# Design review: a two-helix minibinder against a peptidoglycan binding-like domain from Microvirga

The target is a peptidoglycan binding-like domain-containing protein from Microvirga, and the binder is a 63-residue minibinder.

Target sequence: MGNLQDAQRRVARAQEEVTHLEHLRVRLSEAVDRAQAQLGRRPDPVPQSSSAAALPPNPSITPSQQQIRTAQEALTALGYGRLEADGVMGPGTRAAVEAFERARGLTVTGELTSRTAEALEEAAGISPR

Starting design: PPFMSGRDRRLEAARFQAIMLRIDIALLAQRRRRMLRDSGAFSGRQRRDYNRLIREVLRRAAQ

Co-folded model of the target and the binder:
Amino acid sequence: MGNLQDAQRRVARAQEEVTHLEHLRVRLSEAVDRAQAQLGRRPDPVPQSSSAAALPPNPSITPSQQQIRTAQEALTALGYGRLEADGVMGPGTRAAVEAFERARGLTVTGELTSRTAEALEEAAGISPR
Amino acid sequence: PPFMSGRDRRLEAARFQAIMLRIDIALLAQRRRRMLRDSGAFSGRQRRDYNRLIREVLRRAAQ
Repeated sequence: MGNLQDAQRRVARAQEEVTHLEHLRVRLSEAVDRAQAQLGRRPDPVPQSSSAAALPPNPSITPSQQQIRTAQEALTALGYGRLEADGVMGPGTRAAVEAFERARGLTVTGELTSRTAEALEEAAGISPR
Repeated sequence: PPFMSGRDRRLEAARFQAIMLRIDIALLAQRRRRMLRDSGAFSGRQRRDYNRLIREVLRRAAQ
């Protein structure tokens, strides 16, 4: 059935994109560690992905602790708070998300939804510099 | 079906993860560009080589 094969291909392509991005992150992190060592600084511990399996046993949209840390860093860099990147959706983090959602004209949820993550990606944007 | 299938959940989870990885890469790149710009420990050639890598990674991440 063509619709089933199309759905399976979309899943496979999305999973390949994640793998590609993970490899890019590792390459960049390794190069950064080399540069940091040249400065005489101790390398930061490499964040470990806690996912041990290729697929989670219960795939969901609920953000992981690491994904919350990334959002906290992004919100702080964008000026929506001085958030500790502890991976906890506490009141300060929710308030920063709400402020960001308001500034972007989004439905104000206070949650790291897919829509809000897309807006964070746009705001964090890849600078040519 | 009224419920999201296992395939649909995997697709949405993968798409969300890709978004979050691109943000993480962008933040890492921004922090390290600042370090390269502000430090005097790098030669002009080292700065160019490192920035070329960052630019290539960011370009590939955005495709």

The starting design sat mainly on the target's helices, with a few loop residues at the edge. Its long first helix made most of the contacts. Near the middle of that helix, Phe16, Ile19, Met20 and Ile23 packed among target residues including Gln67, Thr70, Leu112 and Ala117, while Arg22 formed salt bridges with the target's Glu17 and Glu121. In the loop, Phe42 covered the target's Ala35, Gln38 and Leu39. The second helix added fewer contacts, among them Tyr50 on the target's Ala31 and Val32.

Structures and effects alike were computed from models of the interface; nothing here was measured by experiment. Each candidate was built on the best design so far, called the reference.

## p.Glu12Ala/p.Phe16Val/p.Phe42Met/p.Gln63Trp

Honestly, the p.Glu12Ala/p.Phe16Val/p.Phe42Met/p.Gln63Trp mutant looked like a large step backward in the predictions, and the reference stayed as it was. In helix 1, Phe16 had packed on the target's Pro63, Gln67, Leu112, Ser114 and Ala117; Val16 kept only Ser114. Glu12 lost its packing on the target's Ile61 when it became alanine, and Met42 in the loop held no lasting contact where Phe42 had covered three residues. Trp63, near the binder's end, did gain packing on the target's Ala14. The smaller side chains at 12 and 16 probably left space unfilled, but the four edits came together and their shares cannot be separated.

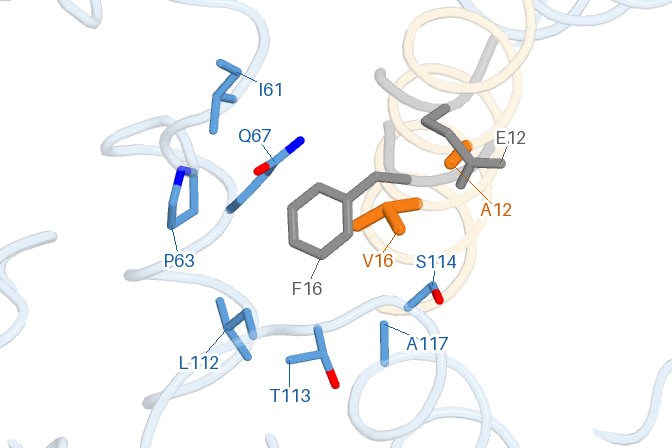
Close-up of p.Phe16Val and p.Glu12Ala, with the old side chains in gray, the new ones in orange and target residues including Ile61, Pro63, Gln67 and Leu112 in blue. These views use one predicted model apiece and draw its polar contacts as dashes; a bond that most other predictions lack is treated as absent in the text.

## p.Ala13Glu/p.Leu21Ile/p.Asp24Ser/p.Ile25Pro

Consider p.Ala13Glu/p.Leu21Ile/p.Asp24Ser/p.Ile25Pro, all in helix 1. Relative to the reference, the predicted affinity of this binder for the target was much lowered, so the edits were dropped. Before them, Leu21 packed on the target's Val18, Leu21 and Glu22, Asp24 formed a salt bridge with the target's Arg25, and Ile25 packed on that same arginine. The model found no dependable placement for the new complex, so there were no new contacts to compare. Proline fits poorly inside a helix, which may have contributed, though no single edit can be blamed.

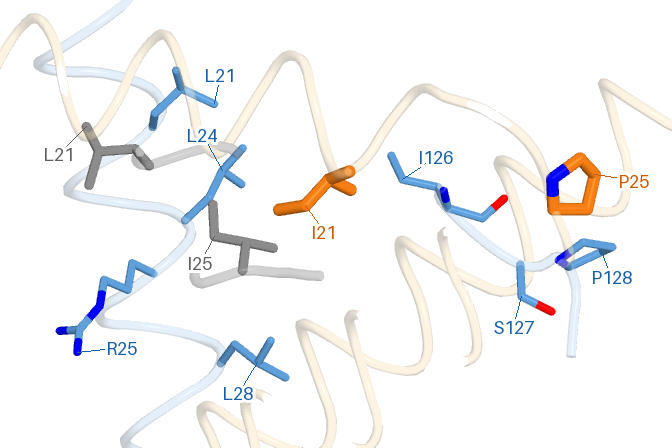
Close-up of p.Leu21Ile and p.Ile25Pro, the variant laid onto the earlier design's pose, with target residues including Leu21, Leu24, Arg25 and Leu28.

## p.Ala13Val/p.Met20Arg/p.Arg22Gln/p.Arg33Asn

Against the target, the p.Ala13Val/p.Met20Arg/p.Arg22Gln/p.Arg33Asn variant was predicted to perform far worse than the reference, which was kept. All four positions lie in helix 1. Met20 had packed on the target's Gln67, Thr70, Ala71 and Leu112, Arg22 had paired with the target's Glu17 and Glu121, and the Arg33 side chain had hydrogen-bonded to the backbone of the target's Arg129. Ala13 had only brushed the target. Again the modelled placement was too uncertain to read new contacts. One plausible reason is charge: the set put an arginine into a largely nonpolar contact and removed another that faced two acids. The edits were not separated.

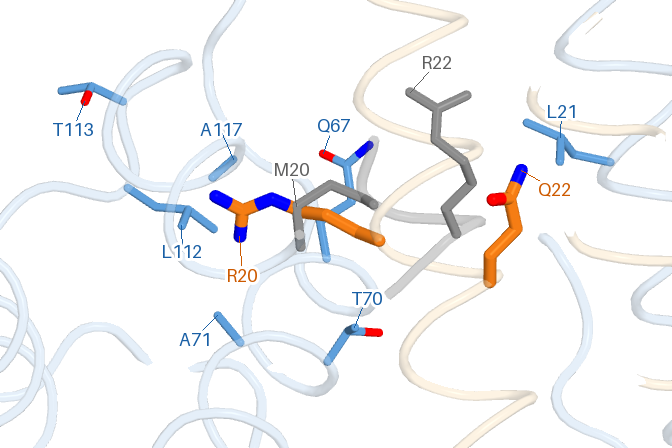
Close-up of p.Arg22Gln and p.Met20Arg, the variant laid onto the earlier design's pose, with target residues including Leu21, Gln67, Thr70 and Leu112.

## p.Arg7His

In the p.Arg7His variant, recognition of the target was predicted to be better, and this candidate became the reference. Near the start of helix 1, Arg7 had packed on the target's Leu4; His7 packed instead on the target's Ala7, Gln8 and Val11. Arg10 also gained packing on the target's Val11, and Arg32 on its Ala35, while Tyr50 lost its contact with the target's Ala31. The shorter, aromatic histidine probably suited this small, mostly nonpolar patch better than a long charged chain.

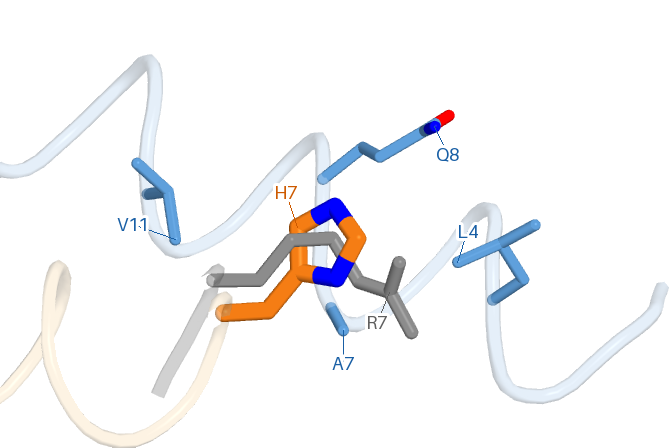
Close-up of p.Arg7His, with the target's Leu4, Ala7, Gln8 and Val11.

## p.Gln17Glu

Honestly, the p.Gln17Glu mutant looked like a step backward by prediction, and it was not carried forward. Gln17, in helix 1, had packed on the target's Val18 and hydrogen-bonded to its Gln67. Glu17 kept only a marginal contact with Gln67. Elsewhere, Phe16 gained the target's Ile61, but Met20 lost Ala71 and Ala62 lost Pro128. The loss of position 17's own contacts is the likeliest explanation.

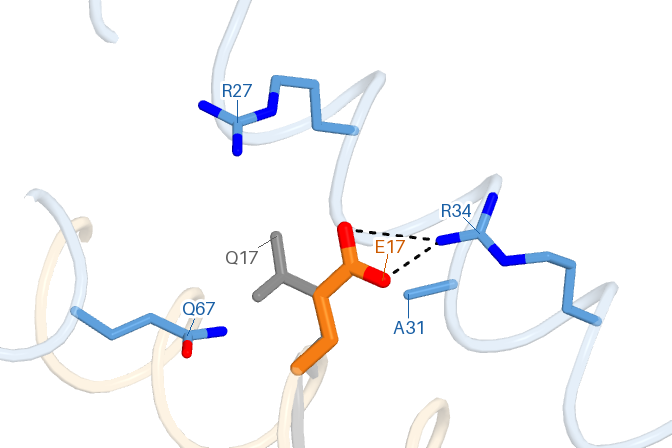
Close-up of p.Gln17Glu, the old binder laid onto the new pose, with the target's Arg27, Ala31, Arg34 and Gln67.

## p.Ala14Val

Consider p.Ala14Val. Relative to the reference, the predicted affinity of this binder for the target was lowered, and the alanine stayed. Ala14 of helix 1 had packed on the target's own Ala14, and Val14 reached its Gln15 as well. That local gain came with losses: Gln17 no longer hydrogen-bonded to the target's Gln67, Arg32 left Ala35 and Val57 left Leu28. The added bulk may have disturbed a close fit between two small residues.

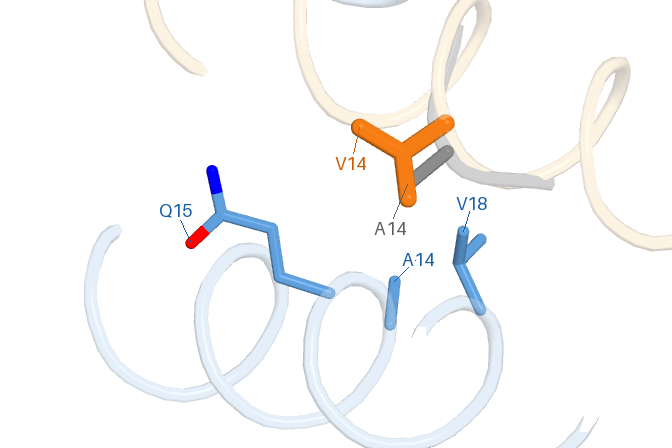
Close-up of p.Ala14Val, with the target's Ala14, Gln15 and Val18.

## p.Phe42Met

Against the target, the p.Phe42Met variant was predicted to perform worse than the reference, and the phenylalanine was retained. In the loop between the helices, Phe42 had packed on the target's Ala35, Gln38 and Leu39; Met42 held none of them steadily. Ser39 picked up the target's Leu39, but Arg22, Asp24 and Arg32 each lost a contact. Here the edit stood alone, and the missing aromatic packing probably explains the drop.

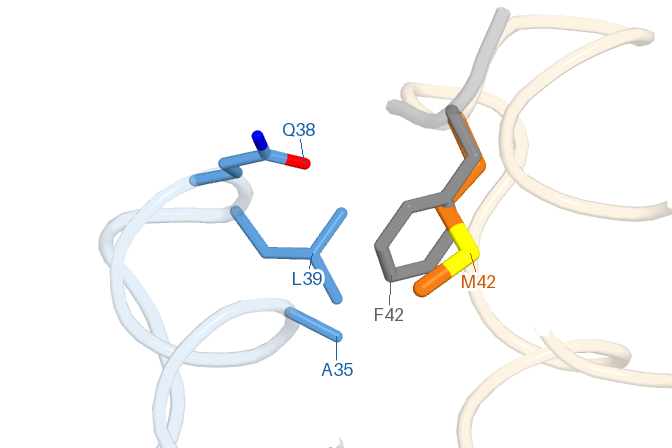
Close-up of p.Phe42Met, with the target's Ala35, Gln38 and Leu39.

## p.Met20Phe/p.Ala26Tyr/p.Leu53Ile/p.Arg60Glu

In the p.Met20Phe/p.Ala26Tyr/p.Leu53Ile/p.Arg60Glu variant, recognition of the target was predicted to be better, so all four edits entered the reference. In helix 1, Phe20 kept the target's Gln67 and Thr70 and exchanged Ala71 and Leu112 for Ala117, while Tyr26 packed on the target's Ala124 and Gly125 where Ala26 had touched Ile126. In helix 2, Ile53 packed on the target's Ala31, which Leu53 had only grazed. Glu60 still packed on the target's Leu24 but now formed a salt bridge with Arg27, where Arg60 had faced a like charge. That reversal of charge is a reasonable contributor, but the gain belongs to the set.

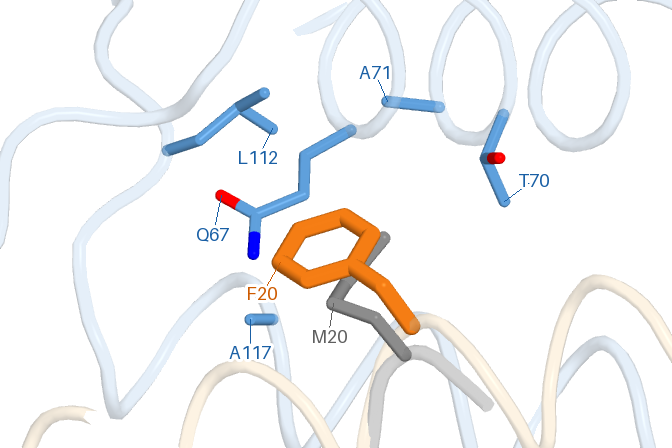
Close-up of p.Met20Phe, with the target's Gln67, Thr70, Ala71, Leu112 and Ala117.

## p.Gln17Glu, on the updated reference

Honestly, the p.Gln17Glu mutant looked like a wash in this prediction, and Gln17 stayed in the reference. This time Glu17 kept both the packing on the target's Val18 and the hydrogen bond to its Gln67, though it also lay near the like charge of the target's Glu22. Keeping the original contacts probably explains why the result differed from the earlier test.

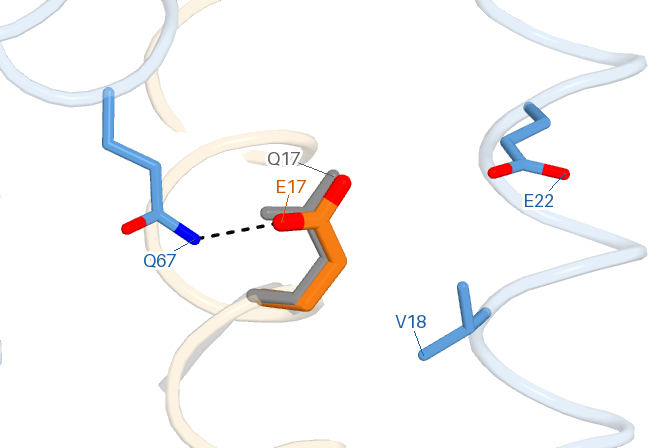
Close-up of p.Gln17Glu, with the target's Val18, Glu22 and Gln67.

## p.Ile53Val

Consider p.Ile53Val. Relative to the reference, the predicted affinity of this binder for the target was neither raised nor lowered, and Ile53 was kept. The smaller valine, in helix 2, touched the target's Ala31 only loosely. Glu12 gained packing on the target's Ile61, while Ile25 lost Leu21 and Leu28 lost Val32. The contact at 53 was probably too small to matter much.

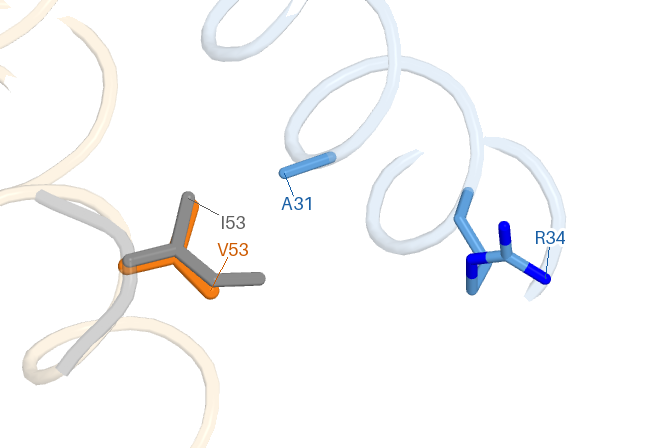
Close-up of p.Ile53Val, with the target's Ala31 and Arg34.

## p.Arg32Leu

Against the target, the p.Arg32Leu variant was predicted to perform better than the reference, and it took over that role. Late in helix 1, Arg32 had packed on the target's Val32 while its side chain hydrogen-bonded to the backbone of Ala31. Leu32 gave up that bond but kept the packing. Arg31 also came onto the target's Val32, Ala13 onto Pro59, and Ile25 moved from Leu21 to Leu24; the salt bridge from Glu60 to the target's Arg27 was lost. A nonpolar side chain probably suited the valine better than a charged one.

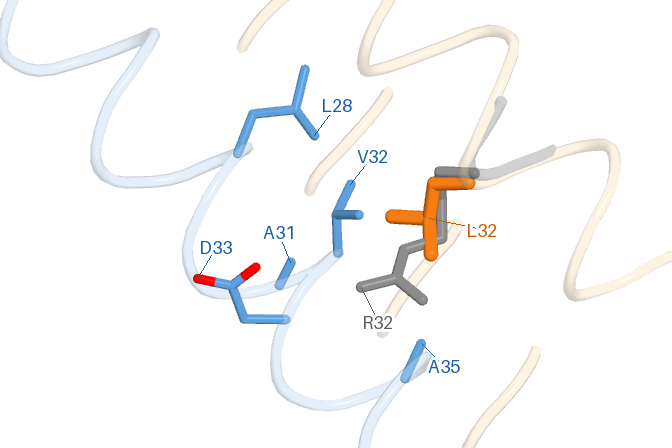
Close-up of p.Arg32Leu, with the target's Leu28, Ala31, Val32, Asp33 and Ala35.

## p.Phe16Leu/p.Phe20Met/p.Leu21Thr/p.Asp24Glu

In the p.Phe16Leu/p.Phe20Met/p.Leu21Thr/p.Asp24Glu variant, recognition of the target was predicted to be intact, with no gain to carry forward. All four sit in helix 1. Leu16 kept only the target's Gln67 of Phe16's four contacts. Met20 still packed on Gln67, Thr70 and Leu112, exchanging Ala117 for Ala71. Thr21 hydrogen-bonded to the target's Glu22, and Glu24 kept the salt bridge with Arg25 while adding hydrogen bonds to Gln66 and Thr70. The new polar contacts may have offset the lost packing, but the individual effects remain unknown.

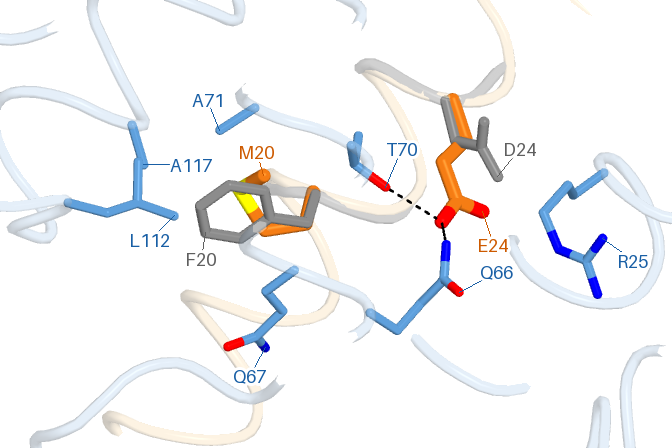
Close-up of p.Phe20Met and p.Asp24Glu, with target residues including Arg25, Gln66, Gln67 and Thr70.

## p.Ala18Lys

Honestly, the p.Ala18Lys mutant looked like a wash by prediction, and Ala18 remained. In helix 1, Ala18 had only brushed the target's Val18 and Leu21; Lys18 packed on both and formed a salt bridge with Glu17. Arg15 also paired with the target's Glu118. Against this, Phe16 lost its packing on Gln67, Gln17 its hydrogen bond to the same residue, and Ile19 its contact with Glu118. Those losses may have cancelled the added charge pairing.

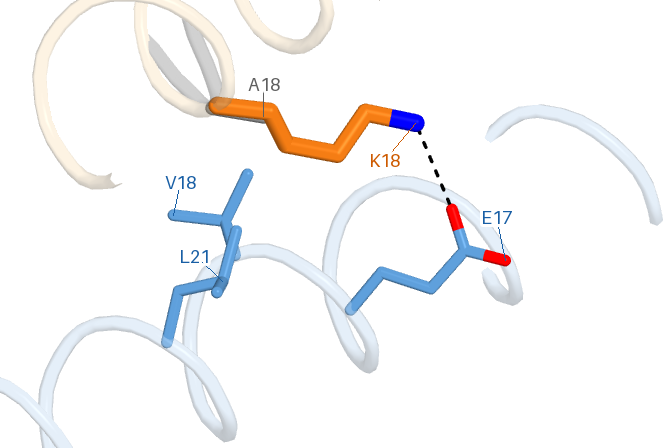
Close-up of p.Ala18Lys, with the target's Glu17, Val18 and Leu21.

## p.Ala13Val

Consider p.Ala13Val. Relative to the reference, the predicted affinity of this binder for the target was neither raised nor lowered, so Ala13 stayed. On helix 1, packing moved from the target's Pro59 to Ile61, which Phe16 also reached, while Gln17 lost its hydrogen bond to Gln67. One nonpolar contact had largely replaced another, a likely reason for the level result.

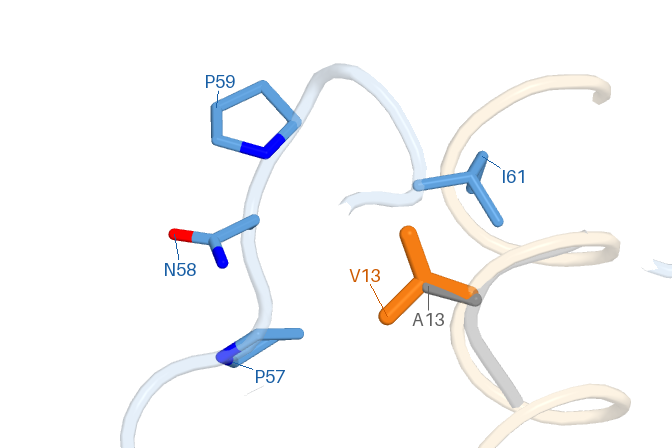
Close-up of p.Ala13Val, with the target's Pro57, Asn58, Pro59 and Ile61.

## p.Arg33Asn

Against the target, the p.Arg33Asn variant was predicted to perform on par with the reference, and Arg33 was kept. Towards the end of helix 1, Arg33 had made only slight contact with the target's Pro128, whereas Asn33 packed on Arg129. This peripheral exchange probably carried little weight.

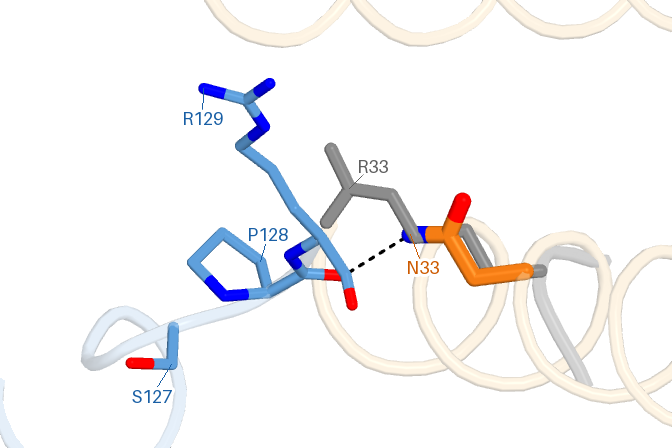
Close-up of p.Arg33Asn, with the target's Ser127, Pro128 and Arg129.

## p.Leu11Val

In the p.Leu11Val variant, recognition of the target was predicted to be intact, and the reference did not change. Val11, in helix 1, packed on the target's Arg10 and Val11 just as Leu11 had, and Asp8 gained a salt bridge with that arginine. Either nonpolar side chain probably served here.

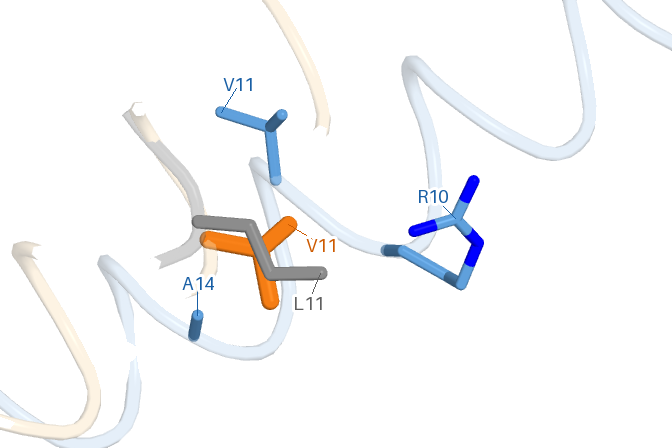
Close-up of p.Leu11Val, with the target's Arg10, Val11 and Ala14.

## The final design

The best design overall was the reference set by p.Arg32Leu, which also carried p.Arg7His, p.Met20Phe, p.Ala26Tyr, p.Leu53Ile and p.Arg60Glu. It was predicted to be far better than the starting design, with a confidently modelled interface.

Final design: PPFMSGHDRRLEAARFQAIFLRIDIYLLAQRLRRMLRDSGAFSGRQRRDYNRIIREVLREAAQ

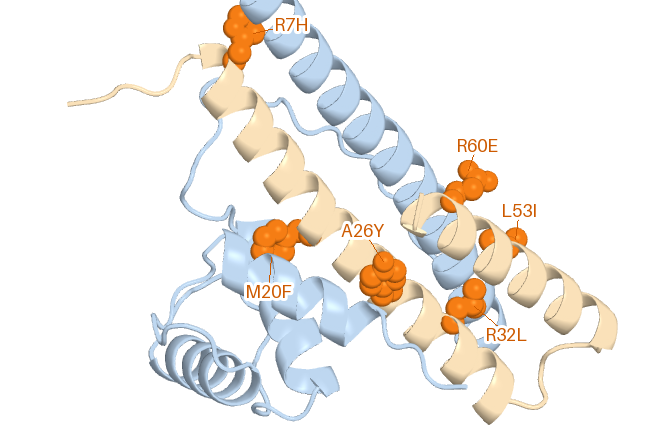
The whole final complex, with the target in pale blue, the binder in pale orange and the side chains that differ from the start as orange spheres.

## What this target wants from a binder

The predictions favor a first helix with a nonpolar core. Phe16, Ile19, Phe20 and Ile23 line the stretch around the target's Gln67, Thr70, Leu112 and Ala117. At position 20, phenylalanine arrived in an improving set and methionine in a level one, so either may serve; arginine appeared only in a failing set and is best avoided. Position 16 is less settled: valine came in a failing set, leucine in a level one.

Two single edits gave the clearest gains: histidine at 7, near the target's Ala7, Gln8 and Val11, and leucine at 32, against its Val32. Phe42 deserves protection, because methionine there did worse alone as well as in a set. Position 14 favors small alanine over valine. Positions 11 and 13 accept modest nonpolar changes.

Charge should match its surroundings. Arg22 faces the target's Glu17 and Glu121, and Asp24 faces Arg25; glutamate at 24 was tolerated in a level set. Glu60 lies near the target's Arg27, but its separate value is unproven. At 17, the predictions favor keeping glutamine: glutamate did worse once and level once. Its hydrogen bond to the target's Gln67 is not decisive by itself, since two level candidates lost it. Proline inside the first helix is a sensible thing to avoid, although its effect was never isolated.